A nanobody against an ABC-type transport auxiliary lipoprotein

The surface this nanobody covers is a stretch of β-strands, flanked by a loop and a helix, where aromatic rings lie among charged side chains. It belongs to an ABC-type transport auxiliary lipoprotein component domain-containing protein from candidate division NC10.

Target sequence: MLALGCGFLLAGCGYHPGGVGNLPRELQRLHLAALTNDTFRPGLQGLVGAAILRRLQQDGRVRLAPPEAADAVLGGSLTAYQNDPIAFERADIGRRFRVRVTLALRLAERGGDKVLLKEEIVGEAFYTAGAGVVATRAAEEDATARAAQDLAARIVARLMDGL

Starting nanobody: EVQLVESGGGLVQPGGSLRLSCAASGFHSAFQIAGWFRQAPGQEREFVALINDMFTYNDYSDSARGRFTISRDNAKNTVYLQMNSLKPEDTGVYFCVAETRVIGSMGQFKIYWGQGTQVTVSS

All structures here are predicted, and all binding changes are computed from them, not measured. Residues are numbered sequentially along each chain, not by an antibody scheme. Each mutant is compared with the parent sequence, the best nanobody up to that point.

1. Q: In what direction, if any, would I33L, Y57H and I111R move binding?

A: Downward, the model predicts. In the parent, I33 in CDR1 and Y57 in CDR2 rest against target F126, with Y57 also touching target R146. I111 in CDR3 covers target A87 and F88. The mutant cannot be placed reliably, so its contacts offer no explanation.

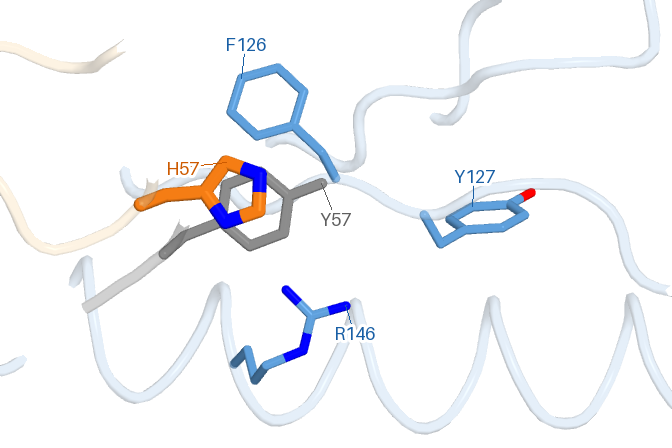
Y57H near target F126, Y127 and R146, with the old side chain gray, the new one orange and target residues blue. Dashes in these pictures mark polar contacts in a single prediction; the text goes by what most predictions agree on, which may be fewer bonds.

2. Q: How would you describe the impact of I33H, M54H and Y57S?

A: Negative, by prediction. The parent's I33 and Y57 meet target F126, while M54 in CDR2 lies against the target helix at A153 and R154. More polar replacements may weaken this packing, though no dependable pose emerges to show it.

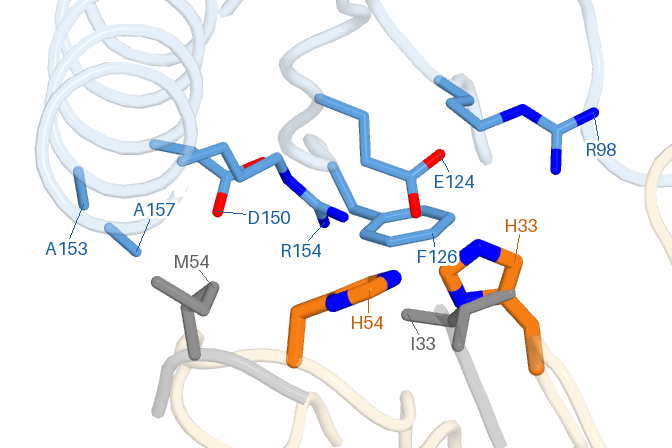
I33H and M54H with target F126, A153, R154 and their neighbors.

3. Q: How does predicted affinity change with D59Y?

A: It falls. D59 in CDR2 forms a salt bridge with target R96. The mutant's position is uncertain, but a bulky, neutral tyrosine cannot keep that charge pairing, which probably explains the loss.

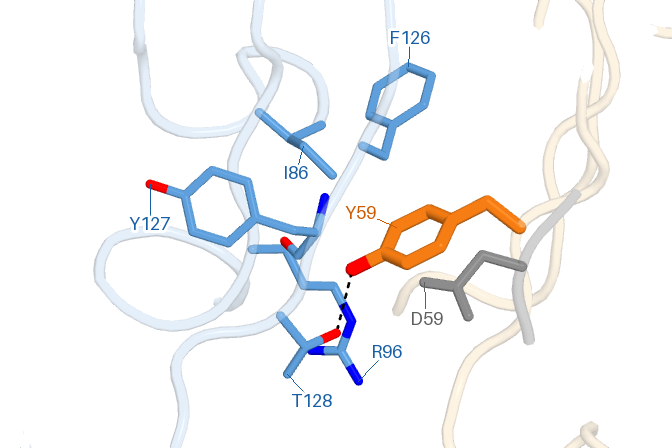
D59Y with target I86, R96, F126, Y127 and T128.

4. Q: Would the mutant with M54Y and T56H bind less well than the parent sequence?

A: Yes, it is expected to. Both original residues face the target helix, where M54 touches A153 and R154 and T56 hydrogen-bonds to D150. Rigid rings may fit poorly here, although the model settles on no clear arrangement.

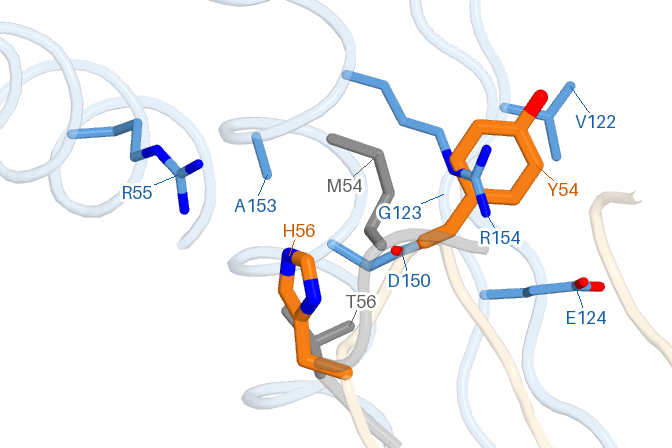
M54Y and T56H, overlaid on the parent's pose, near target D150, A153 and R154.

5. Q: Do R101H and I111D tighten or loosen the modelled complex?

A: They tighten it greatly, and both carry forward. In CDR3, R101 only grazes target E120 and V122, and H101 has no lasting contact. D111 keeps isoleucine's contact with target F88 but not A87.

The whole nanobody also shifts. Its F37, L50 and N52 gain contacts with target D92, R96 and F126, respectively. Meanwhile L50 leaves target F126, M54 leaves target A153, and D53 loses its salt bridge to target R154. The new seating may account for the gain, but neither mutation can be credited alone.

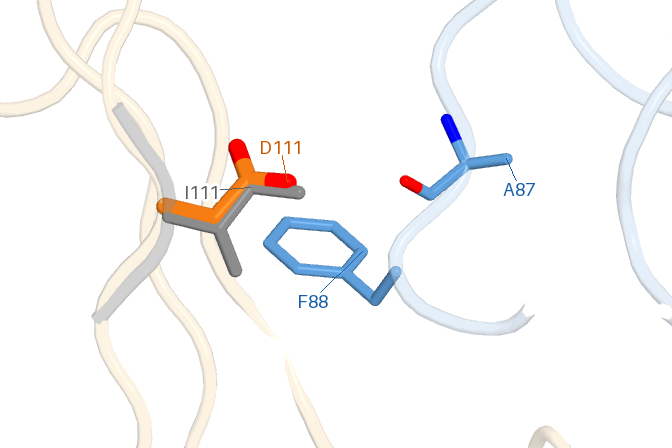
I111D beside target A87 and F88, with the old binder overlaid on the new pose.

6. Q: Does the nanobody gain or lose affinity with Y57R, D59I and D111T?

A: It loses a great deal of predicted affinity. In the parent, Y57 lies along target F126 and Y127, both Y57 and D59 hydrogen-bond to target T128, and D59 pairs with target R96. D111 touches target F88. The mutant has no trustworthy pose, but removing an acid and adding an arginine near target R96 is plausibly costly.

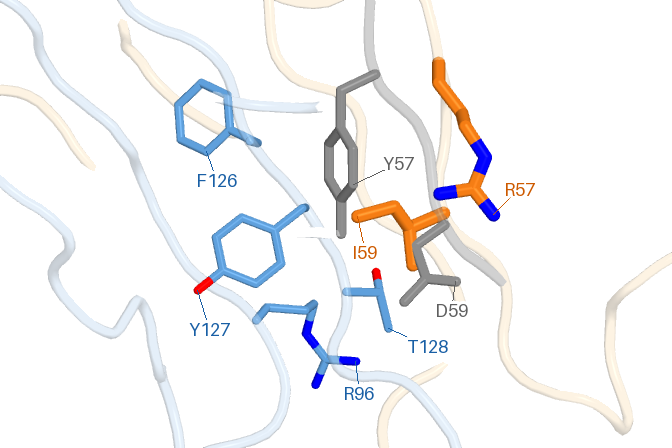
Y57R and D59I, overlaid on the parent's pose, with target R96, F126, Y127 and T128.

7. Q: Which way, if at all, would T56G and Y57S move binding?

A: Steeply downward, in the model. T56 only brushes target R146, whereas Y57 engages target F126, Y127 and T128. Serine is probably too short to replace tyrosine, and glycine may loosen CDR2. The mutant's placement is unresolved, and the two effects cannot be separated.

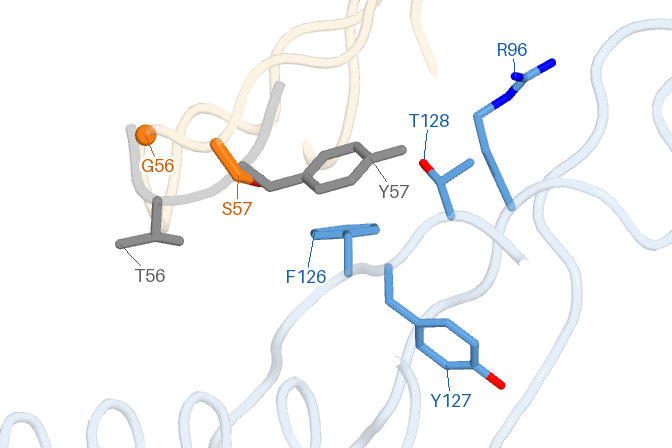
Y57S and T56G, overlaid on the parent's pose, near target R96, F126, Y127 and T128.

8. Q: What is the impact of I33L, N52D and H101R on binding?

A: Positive, the model suggests, and this mutant becomes the parent sequence. L33 keeps isoleucine's contact with target F126 and also reaches I86. D52 rests on target F126, as asparagine does. Unlike histidine, the restored R101 forms a salt bridge with target E124, despite lying near the positive target R100.

In the framework, F37 trades target E89 and D92 for A91, and F47 gains target I93. Binder R45 loses its salt bridge to target E89 and approaches the like-charged R90. The added hydrophobic packing and new charge pair may outweigh those costs.

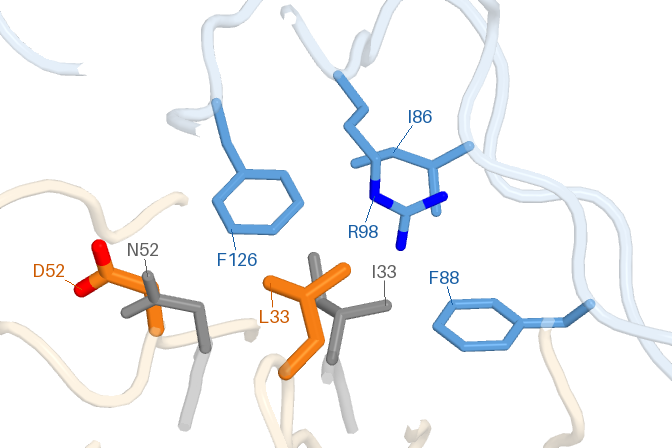
I33L and N52D with target I86, F88, R98 and F126.

9. Q: What happens to predicted affinity with D52E, Y57R and F109Y?

A: It falls sharply, although contacts are added. E52 still touches target F126, now bonds to its backbone, and pairs with target R146. Y109 keeps phenylalanine's packing against target R98 and R100 and adds a hydrogen bond to E124.

R57, however, gives up tyrosine's hold on target F126, Y127 and T128 for a salt bridge with D142, which puts it against the positive target R146. Binder T56 loses its hydrogen bond to that arginine. The new polar contacts seem unable to make up for what is lost.

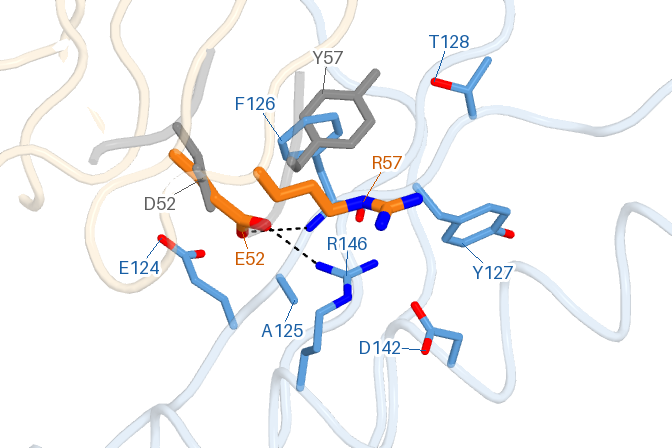
Y57R and D52E with target F126, Y127, T128, D142 and R146.

10. Q: Would the V102P mutant bind less well than the parent sequence?

A: No, it is predicted to bind better, and the proline stays. V102 has no stable target contact, and P102 only skims target R100 and E124. Its neighbor R101, though, now packs against target E124 and gains a salt bridge to D150, while nearing the positive R154. Proline restricts the backbone, so it may hold CDR3 in a shape that presents this arginine well.

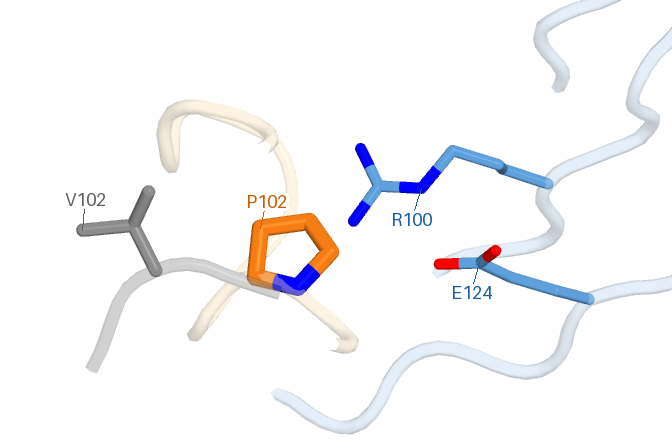
V102P near target R100 and E124, with the old binder overlaid on the new pose.

11. Q: In the model, do Y57R, P102G and G104E tighten or loosen the complex?

A: They loosen it greatly. The mutations remove the tyrosine lying along target F126 to T128, the proline near target R100 and E124, and a glycine whose backbone hydrogen-bonds to target R100. Lost packing and an altered CDR3 shape could both contribute, but there is no reliable pose to check.

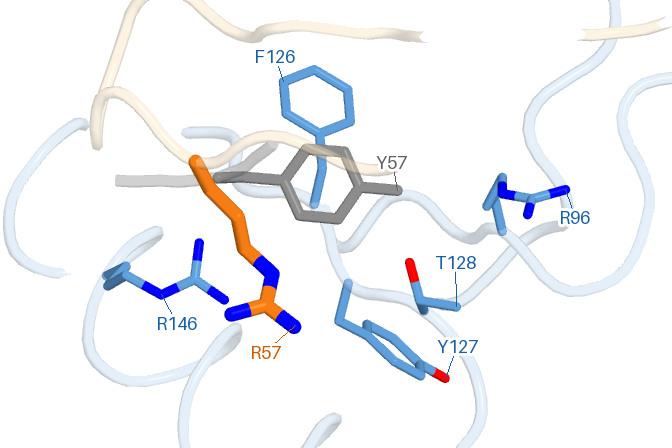
Y57R, overlaid on the parent's pose, with target R96, F126, Y127, T128 and R146.

12. Q: Does the R101L mutant gain or lose affinity?

A: It loses predicted affinity. R101 forms salt bridges with target E124 and D150, hydrogen-bonds to the backbone of V122 and leans on R154. Leucine makes no persistent contact, presumably because it is too short and nonpolar to link the two acids.

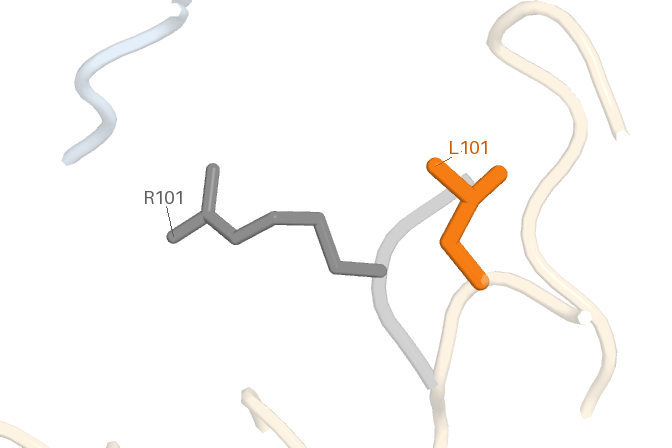
R101L, with the old binder overlaid on the new pose and no target residue close enough to draw.

13. Q: In what direction, if any, would R101Y move binding?

A: Downward, as computed. Tyrosine only grazes target V122 and E124, without arginine's salt bridges. Binder E99 also loses its packing against target F88, and D111 its packing against target E89. Together with leucine, this suggests that position 101 needs charge and reach in this parent.

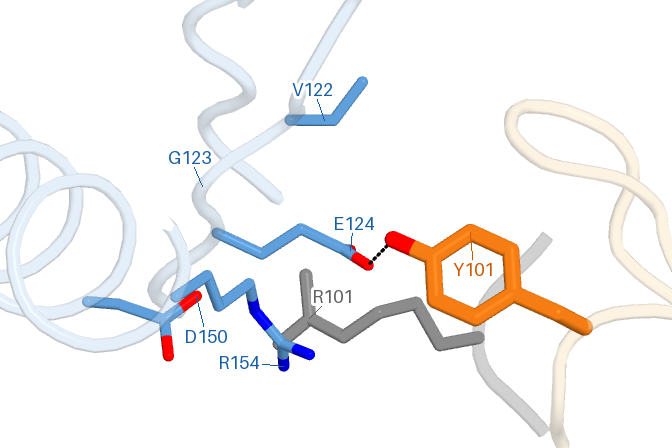
R101Y with target V122, G123, E124, D150 and R154.

14. Q: How would you describe the impact of Q32K, F109W and D111Y?

A: Negative, according to the prediction. K32 replaces glutamine's hydrogen bond to target E124 with packing against E124 and F126 and a salt bridge to D150, close to the positive R154. Binder R101 loses its own bridge to target D150, perhaps through competition. W109 fails to keep phenylalanine's contacts with target R98 and R100. Y111 still touches target F88 but lacks aspartate's hydrogen bond to the E89 backbone. Any of these losses could matter.

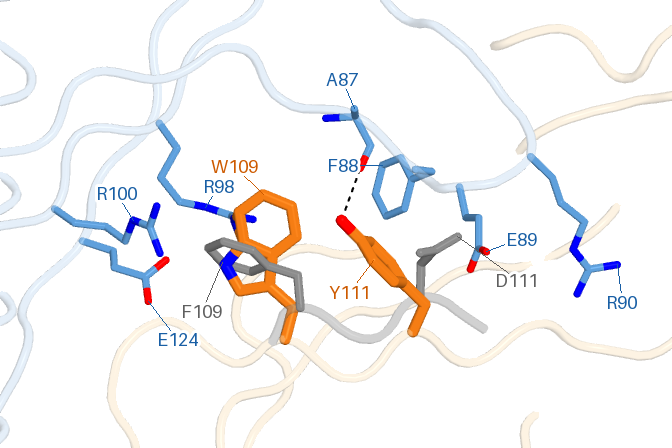
D111Y and F109W with target F88, E89, R98, R100 and their neighbors.

15. Q: How does predicted affinity respond to D52R, M54R and E99Q?

A: It drops steeply. In the parent, D52 touches target F126, M54 touches target D150, and E99 meets target F88 while pairing with R98. The model finds no convincing pose for the mutant. Removing two acids and adding two arginines probably suits this arginine-rich surface poorly.

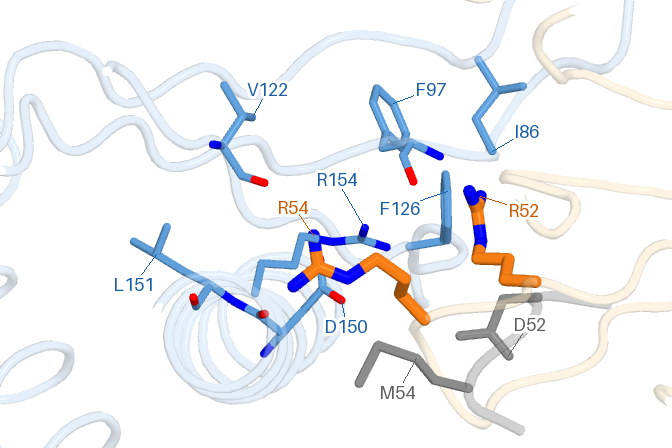
M54R and D52R, overlaid on the parent's pose, near target F126, D150 and R154.

The best design overall is mutant 10, which is predicted to bind far better than the start and has a confidently modelled interface. It differs from the start by I33L, N52D, V102P and I111D.

Final sequence: EVQLVESGGGLVQPGGSLRLSCAASGFHSAFQLAGWFRQAPGQEREFVALIDDMFTYNDYSDSARGRFTISRDNAKNTVYLQMNSLKPEDTGVYFCVAETRPIGSMGQFKDYWGQGTQVTVSS

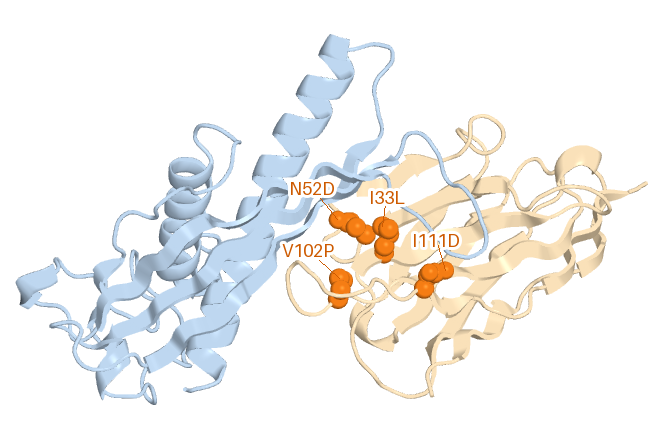
The final complex, with the target pale blue, the binder pale orange and side chains that differ from the start as orange spheres.

What does this target want from a binder? The predictions favor covering its F88 and F126, largely with hydrophobic side chains. Binder F37, L50, V97 and W113 surround the first, while L33 and Y57 meet the second. Tyrosine suits position 57 because it offers both a ring and a hydrogen bond to target T128. Every mutant replacing it fares worse, though always alongside other mutations.

Around this core, the predictions favor matched charges: binder D59 and E99 opposite target R96 and R98, and binder R101 between target E124 and D150, followed by proline at 102. The favored design also has small acids at 52 and 111 and phenylalanine at 109, although none is tested alone. The predictions argue against neutral replacements for D59 or for R101 once it bridges both acids, and, less directly, against extra arginines in CDR2 or rings at binder positions 54 and 56.